# Side-chain substitutions in a nanobody designed against a putative bacterial aldolase

The target was a putative 4-hydroxy-4-methyl-2-oxoglutarate aldolase from bacteria, with the sequence: MSPTADLARRFAALYTGALTDVLDRHGHLQQTLPAELTPLEPGTRLAGPAYPVLGRPHPSHDYDTSIRRILEMLGSVPPGHVAVYQCNDRTAAHFGELSATSLATRGCAGAVIDGGTRDAEYILRERFPVFSRYVTPQDCVPRWELLAHGDVTIVIGGVRVAPGDWIVGDRDGVVVVPGQRAEEFLIEAEAKVATENEIRDFVREGMPPLDAYERYGTF

The starting binder was a 120-residue nanobody (VHH), with the sequence: EVQLVESGGGVVQPGGSLRLSCAASGFTIVFMAMYWYRQAAGIERELIASIATDGKTRYVDSVKGRFTISRDNSENTMYLQMNSLRAEDTGLYYCAADNVFQPDGELGYWGQGTLVTVSS

This is the structural model for those sequences.
């Protein structure tokens, strides 16, 4: 198993709140993407290094140029990565059937769209993880310009997403783990969750919650 | 009062070994996740190893296979065995403890640090 695949499995085993608790402790107070970025269906999870995608509205954009830049980007997302879109547009879909099929075929881990998604029923049948701000049938081509992808840092709701940052999503939302320290934060979060699991097991076996607090709390 | 006190730091040649200790008082370590961090000059503190309440250990790649974290619950003490030391292992080593009932965003418990110097 590759190092990236190992990290992805381990991140996916954590709930996003454990990661935000660890990030907050270390001064990373703004690592959760806007709450409007929700999974296309409950239970969707994803974890992987970020592949940022940046675009903006372009009222006079050429159709052929618009679609070609999008197709080139889709062919560039590495396996195991999560494509993360800063669309700067709240009117159209920037992700749909072709995008999902392309990324899934490449072995990508999912997509997070700060913009719109269409073809939701098809995407769900493909079981490709998608978080999106909204859904709409309206295509962004040609009125949207892809500006940059891959080697770019984007900002979504005030949260920086740099290439190689880890993107972890569950029902509670999407968290951005700084790539330079991702392994450290993962290890700390795993230890936190292990303690919580132990407490839960004792409570499930009949330990009163106050006794668990007293056993596992500081005095 | 909660206290963590590190000891065992010193000067060692590359390839050498050291064993660090972290003595805890004011709480029982068996109920807390425990960590070793290190800090090189001018760099942020980095986590290098953890031991969870169930005894599971984890290591960052840079120390995996060379360092071993352990604890002795009867002595209320955590250890870090450091083998095959390299120049880049030089730094101030801290132990830390985390209580899952602490409010999120508050710092955990930290020791004062013990200095490890790896030089030829």
């Amino acid at each position: 198993m590759s190092p990236t695949a190992d990290l992805a499995r381990r991140f996916a085993a954590l709930y996003t709140g454990a990661l935000t608790d660890v990030l907050d402790r270390h001064g990373h107070l703004q690592q959760t993407l806007p709450a409007e970025l929700t999974p296309l269906e409950p239970g969707t999870r994803l974890a992987g290094p970020a592949y940022p995608v940046l675009g903006r509205p372009h009222p006079s954009h050429d159709y052929d140029t618009s679609i070609r830049r999008i197709l080139e980007m889709l062919g560039s997302v590495p396996p195991g990565h999560v494509a993360v879109y800063q669309c700067n547009d709240r009117t159209a879909a920037h992700f749909g059937e072709l995008s999902a099929t392309s990324l899934a075929t490449r072995g990508c881990a999912g997509a997070v769209i700060d913009g719109g998604t269409r073809d939701a029923e098809y995407i769900l049948r493909e079981r490709f993880p998608v978080f999106s701000r909204y859904v709409t049938p309206q295509d962004c081509v040609p009125r949207w310009e892809l500006l940059a992808h891959g080697d770019v840092t984007i900002v979504i709701g005030g949260v920086r997403v740099a290439p190689g940052d880890w993107i972890v999503g569950d029902r509670d939302g999407v968290v951005v783990v700084p790539g330079q320290r991702a392994e450290e934060f993962l290890i700390e979060a795993e230890a936190k969750v292990a303690t919580e699991n132990e407490i839960r097991d004792f409570v499930r076996e009949g330990m009163p919650p106050l006794d668990a607090y007293e056993r596992y709390g500081t005095f | 009062e909660v206290q963590l006190v590190e000891s065992g730091g010193g000067v060692v040649q590359p390839g050498g070994s050291l064993r660090l200790s972290c003595a805890a008082s004011g709480f029982t370590i068996v109920f807390m996740a425990m960590y070793w961090y290190r800090q090189a000059a001018g760099i942020e503190r980095e986590l290098i190893a953890s031991i969870a309440t169930d005894g599971k250990t984890r290591y960052v790649d840079s120390v995996k296979g060379r360092f071993t974290i352990s604890r002795d619950n009867s002595e209320n003490t955590m250890y870090l065995q450091m083998n095959s030391l390299r120049a880049e292992d030089t730094g101030l080593y801290y132990c830390a403890a985390d209580n899952v009932f602490q409010p999120d965003g508050e710092l955990g418990y930290w020791g004062q640090g013990t200095l490890v110097t790896v030089s030829s």

Residues are numbered sequentially along each chain, without an antibody numbering scheme. All structures and binding outcomes described here were computed, not measured.

The site was largely helical and lay mostly near the target's C terminus. Framework residues of the nanobody met an acidic stretch that included target Glu183, Glu184, Glu188 and Glu190. Its binding loops, CDR1, CDR2 and CDR3, covered target Ala191, Thr195 and the surface around Tyr216, and reached Arg25 on a helix near the N terminus. Each design made one substitution in the running best, initially the starting nanobody, and was compared with it.

## Design 1: Thr53→Asn

With Thr53→Asn in the binder's CDR2, computed binding went down. Threonine had rested against target Thr195 and hydrogen-bonded to target Glu198, whereas the variant could not be placed reliably. Asparagine can also form hydrogen bonds, so the loss may reflect a need for threonine's compact, branched shape.

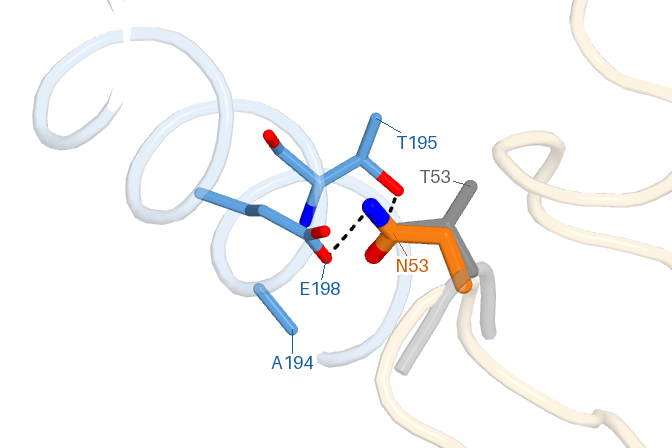
Binder Thr53→Asn, with the old side chain in gray, the new one in orange, and target Ala194, Thr195 and Glu198 in blue. These views use one predicted model apiece and draw its polar contacts as dashes; only those that persist from model to model count as bonds in the text.

## Design 2: Phe31→Leu

The CDR1 substitution Phe31→Leu made the nanobody less likely to bind, by the model. The phenyl ring had lain against target Arg215 and Tyr216, both good partners for a flat aromatic face. Leucine keeps the hydrophobicity without that face, a plausible cause of the decline, although its own contacts were uncertain.

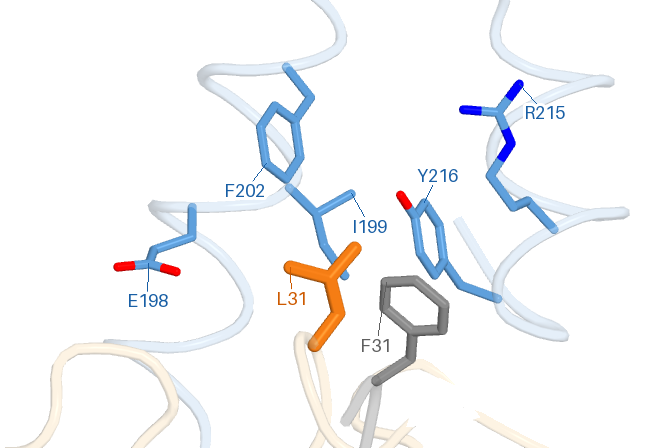
Binder Phe31→Leu among target Glu198, Ile199, Phe202, Arg215 and Tyr216.

## Design 3: Met32→His

Met32→His, at the next CDR1 position, raised computed binding sharply and became the running best. Methionine had contacted target Thr218, while histidine lay against Phe219, the target's last residue. Binder Ala97 and Asn99 also gained contact with Phe219, and binder Leu107 with target Arg25. A rigid imidazole ring may have suited the phenyl ring better than a flexible thioether did, helping CDR1 and CDR3 to close around it.

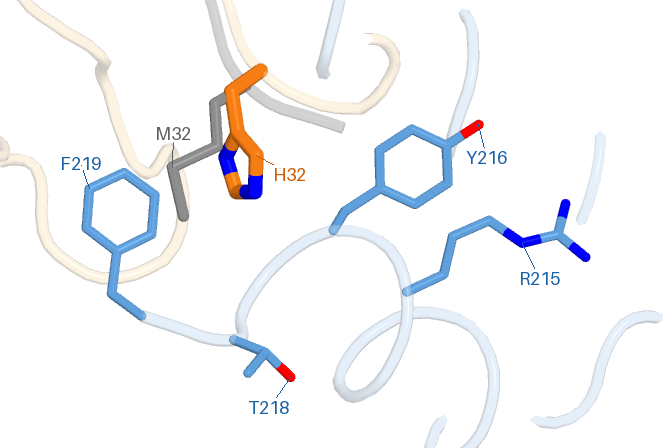
Binder Met32→His beside target Arg215, Tyr216, Thr218 and Phe219.

## Design 4: His32→Leu

Computed binding fell steeply with His32→Leu. Histidine's contact with target Phe219 gave way to a complex too uncertain to interpret. Since both methionine and leucine fared much worse than histidine, the position appeared to reward a ring, a polar group or both, beyond simple hydrophobic bulk. His32 was retained.

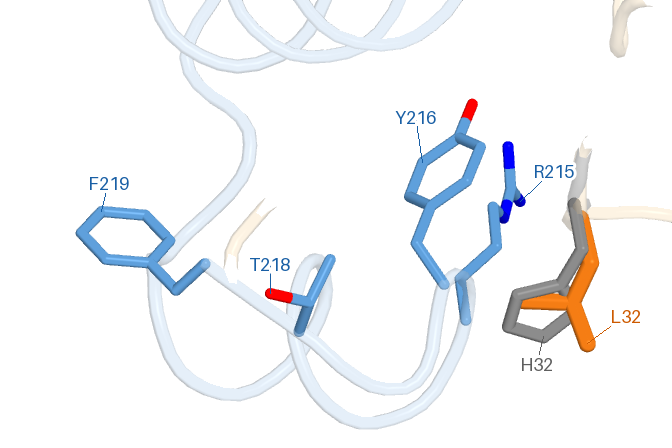
Binder His32→Leu with target Arg215, Tyr216, Thr218 and Phe219.

## Design 5: Val100→Gln

In CDR3, Val100→Gln lowered computed binding. Valine had sat against Lys192, Thr195 and Glu196 on a target helix, whereas glutamine contacted and hydrogen-bonded to target Thr218. Binder His32 gained a hydrogen bond to the backbone of target Tyr216, and binder Arg58 packed against target Glu190. However, binder Val2, His32 and Ala97 all lost contact with target Phe219. The new interactions apparently did not repay the packing given up at the helix and around that ring.

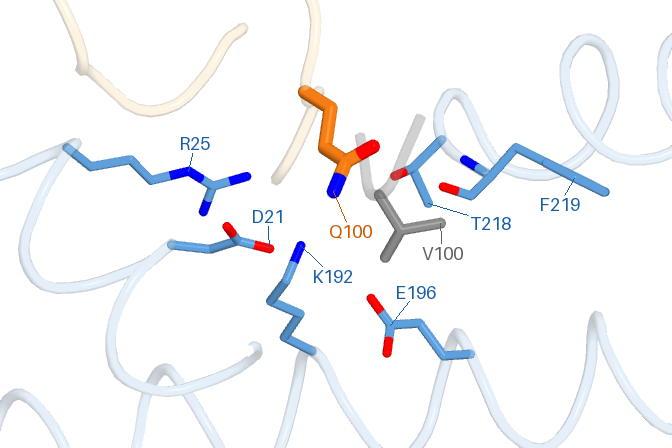
Binder Val100→Gln, with the old binder laid onto the new pose, near target Lys192, Glu196, Thr218 and Phe219.

## Design 6: Thr53→Gln

By the model, Thr53→Gln left the nanobody far less likely to bind. In the running best, this CDR2 threonine hydrogen-bonded to target Thr195 and Glu198 while nestling against the former. No dependable arrangement emerged for glutamine, whose longer chain probably carried its polar group beyond these close partners.

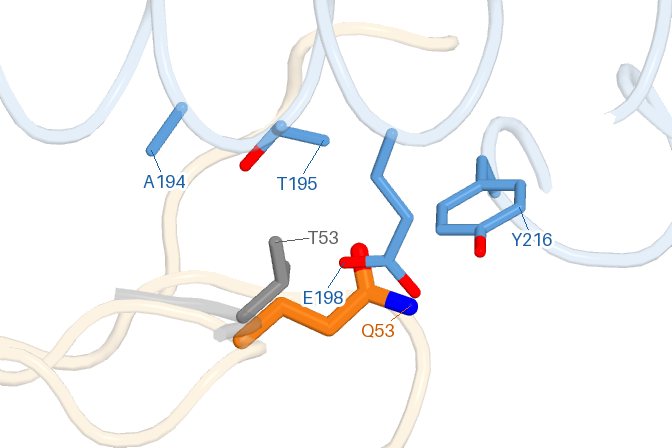
Binder Thr53→Gln, superimposed on the earlier design's pose, with target Ala194, Thr195, Glu198 and Tyr216.

## Design 7: Thr53→Tyr

Thr53→Tyr caused a large drop in computed binding. Tyrosine retains a hydroxyl, but at the far end of a bulky ring, where it would hardly reproduce threonine's bonds to target Thr195 and Glu198. The variant's position on the target was unresolved. Asparagine, glutamine and tyrosine are all larger than threonine, and their shared decline suggested that space here was limited.

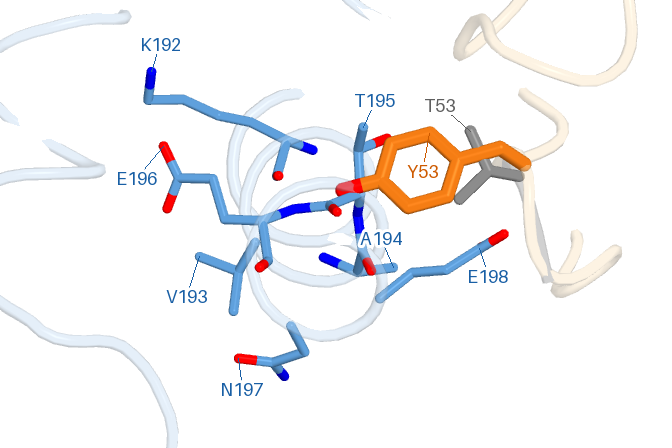
Binder Thr53→Tyr, overlaid on the earlier design's pose, alongside target residues Lys192 to Glu198.

## Design 8: Pro103→Leu

The CDR3 substitution Pro103→Leu made binding much less likely in the model. Proline had no persistent contact with the target in the running best, and the variant had no trustworthy placement, so contacts did not explain the result. Because proline restricts the backbone, it may have held CDR3 in a useful shape.

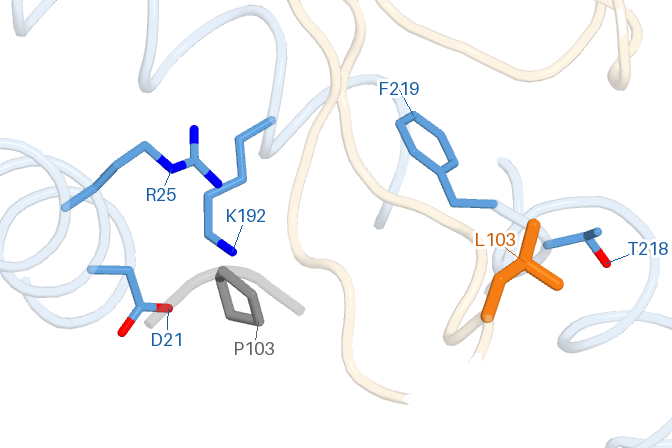
Binder Pro103→Leu, placed on the earlier design's pose, with target Asp21, Arg25, Lys192, Thr218 and Phe219.

## Design 9: Phe31→Leu alongside His32

When Phe31→Leu was made with His32 present, computed binding went down markedly. Leucine still touched target Arg215 and Tyr216, as phenylalanine had. Elsewhere, binder Leu47 lost its backbone hydrogen bond to target Glu184, and binder Ala97 parted from target Phe219. Leucine was thus unfavorable in both backgrounds, perhaps because the larger ring helped to seat the whole nanobody.

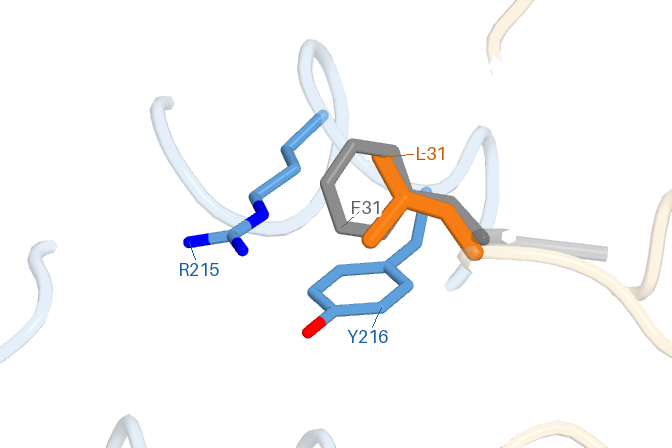
Binder Phe31→Leu next to target Arg215 and Tyr216.

## Design 10: Phe27→Tyr

A large fall in computed binding followed Phe27→Tyr in CDR1. Phenylalanine had only grazed target Thr218 and Phe219. Tyrosine made no lasting contact, and binder Ala97 again lost its packing against Phe219. The added hydroxyl may have disturbed the binder surface that received this target ring, although the contact changes were modest for so large an effect.

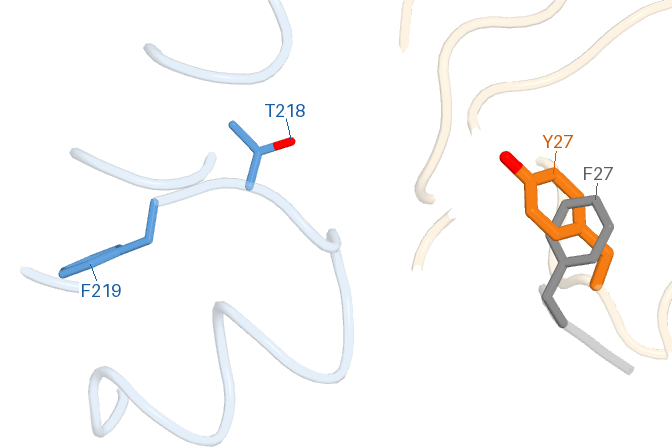
Binder Phe27→Tyr near target Thr218 and Phe219.

## Design 11: Ala52→Ser

With Ala52→Ser in CDR2, the model rated the nanobody far less likely to bind. The alanine methyl group had met target Ala191, a pairing of small side chains that lets two backbones approach closely. The serine complex was not predicted with confidence, but a hydroxyl in such a spot could crowd the helix or shed water without finding a bonding partner.

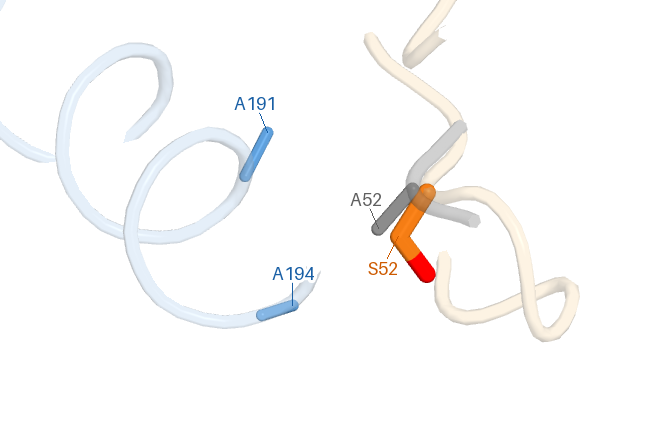
Binder Ala52→Ser, mapped onto the earlier design's pose, with target Ala191 and Ala194.

## Design 12: Tyr35→Trp

Tyr35→Trp, at the end of CDR1, sent computed binding down steeply. Tyrosine had lain across target Glu188 and Ala191, and no reliable contacts could be assigned to tryptophan. Aromatic character alone was evidently insufficient, possibly because the wider indole did not fit against the helix.

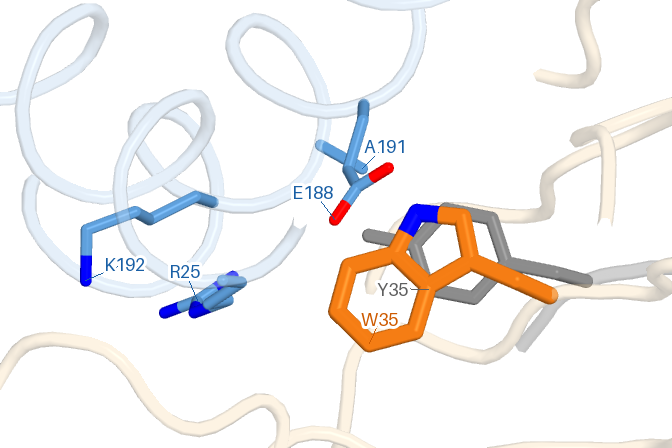
Binder Tyr35→Trp among target Arg25, Glu188, Ala191 and Lys192.

## Design 13: Leu107→Gln

Computed binding was essentially unchanged by Leu107→Gln in CDR3. Both side chains leaned on target Arg25, which suggested that this contact could be supplied by either a polar or a nonpolar residue of similar size. The running best kept leucine.

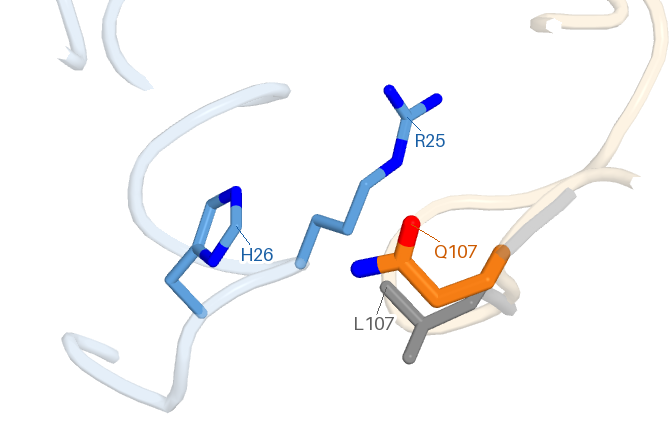
Binder Leu107→Gln beside target Arg25 and His26.

## Design 14: Tyr35→Asn

After Tyr35→Asn, the nanobody was much less likely to bind, by the model. The variant settled into no clear binding mode, and asparagine was probably too short to replace the ring's packing against target Glu188 and Ala191. Taken with the tryptophan result, this pointed to a space well matched to tyrosine.

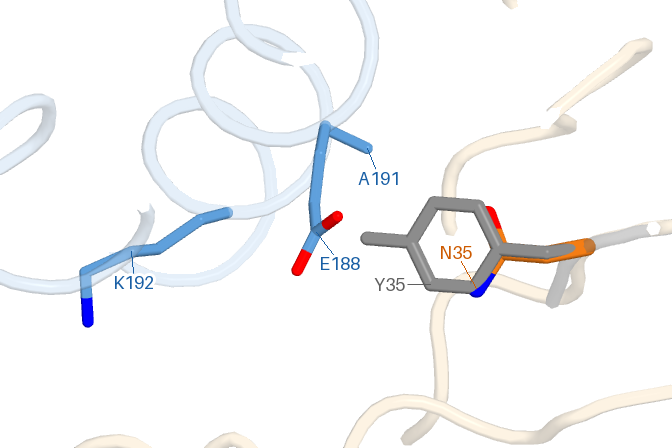
Binder Tyr35→Asn, superimposed on the earlier design's pose, with target Glu188, Ala191 and Lys192.

## Design 15: Gln102→Arg

Computed binding went up with Gln102→Arg in CDR3, which joined His32 in the running best. Glutamine had made no consistent contact and arginine only brushed target Arg25, while binder Phe27 now packed against target Phe219. A glancing approach between two arginines does not explain a gain. The benefit may have been indirect, through loop shape or a better overall charge match with the acidic parts of the site.

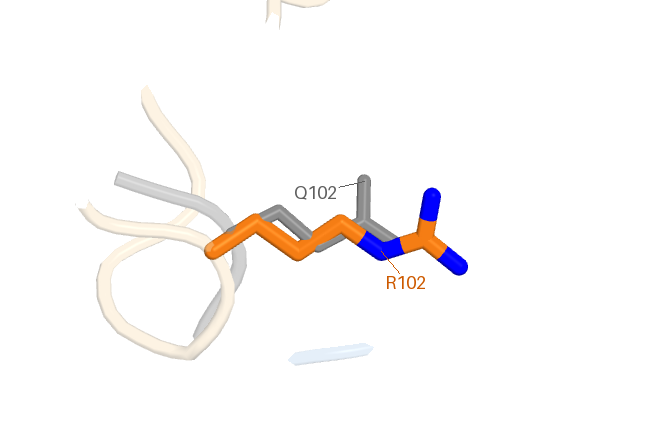
Binder Gln102→Arg, with no target residue close enough to be drawn.

## Design 16: Val30→Arg

Val30→Arg in CDR1 greatly reduced computed binding and was not kept. Valine had no regular partner on the target and the variant's placement was uncertain, leaving no explanation in the contacts. A long, charged side chain might have unsettled the loop that presented binder Phe31 and His32. Added positive charge was, in any case, not favored everywhere.

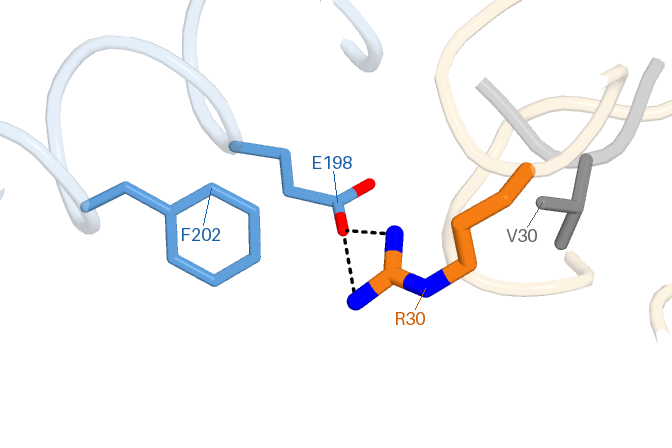
Binder Val30→Arg with target Glu198 and Phe202.

## Design 17: Asp104→Gly

The CDR3 substitution Asp104→Gly made the nanobody more likely to bind, by the model, and was carried forward. Aspartate had lacked a stable contact, whereas glycine lightly touched target Asp21, Asp24 and Arg25. Binder Val2 meanwhile lost contact with target Phe219. Removing a carboxylate plausibly eased repulsion from the target aspartates, and glycine's flexibility may also have let the loop approach them.

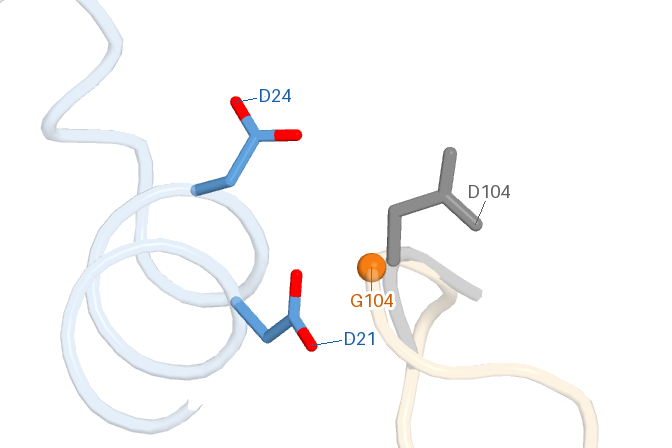
Binder Asp104→Gly near target Asp21 and Asp24.

## Met32→His, Gln102→Arg and Asp104→Gly combined

The best design overall carried these three substitutions and had the sequence: EVQLVESGGGVVQPGGSLRLSCAASGFTIVFHAMYWYRQAAGIERELIASIATDGKTRYVDSVKGRFTISRDNSENTMYLQMNSLRAEDTGLYYCAADNVFRPGGELGYWGQGTLVTVSS

Its computed binding was far above that of the starting nanobody, and its interface was predicted with confidence. In this complex, CDR3 lay along the helix near the target's N terminus, with binder Pro103 against target Asp21 and the backbone of binder Gly105 hydrogen-bonded to target Arg25.

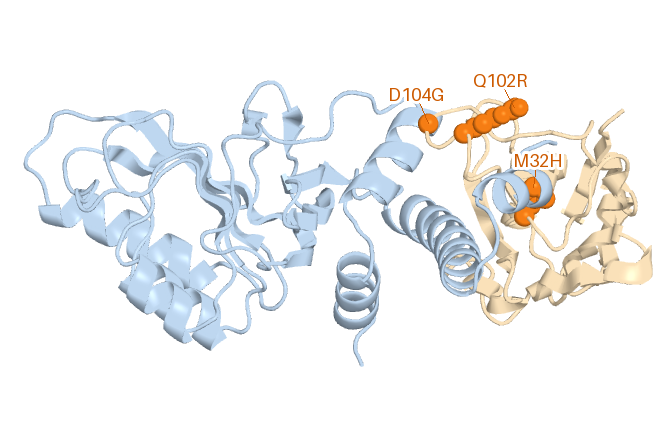
The whole final complex, with the target in pale blue, the binder in pale orange, and the Met32→His, Gln102→Arg and Asp104→Gly positions as orange spheres.

## What this target wants from a binder

The predictions favored rings against the target's C-terminal end: binder Phe31 on target Arg215 and Tyr216, and binder His32 on target Tyr216 and Phe219. Leucine served poorly at both positions. Binder Phe27, Ala97, Asn99 and Tyr109 completed the surface around Phe219, and computed binding fell in each design seen to lose the Ala97 contact.

Along the target helix from Glu188 to Glu198, the predictions favored a close match in size: tyrosine at binder position 35, alanine at 52, the short hydrogen-bonding threonine at 53 and the compact, nonpolar valine at 100. The modelled interface also included binder Phe101 against target Ile199, Tyr213 and Tyr216, and salt bridges from binder Glu44, Arg58 and Asp98 to target Arg181, Glu190 and Arg25, respectively. These latter positions were never varied, so their importance was untested.

In the outer part of CDR3, the model preferred arginine at 102 and glycine over aspartate at 104, and accepted leucine or glutamine at 107. It argued against enlarging positions 52 and 53, moving to a much larger or smaller residue at 35, or adding a hydroxyl at 27. It also cautioned against treating residues without steady target contacts as free to change, since substitutions at Val30 and Pro103 brought large losses in predicted binding.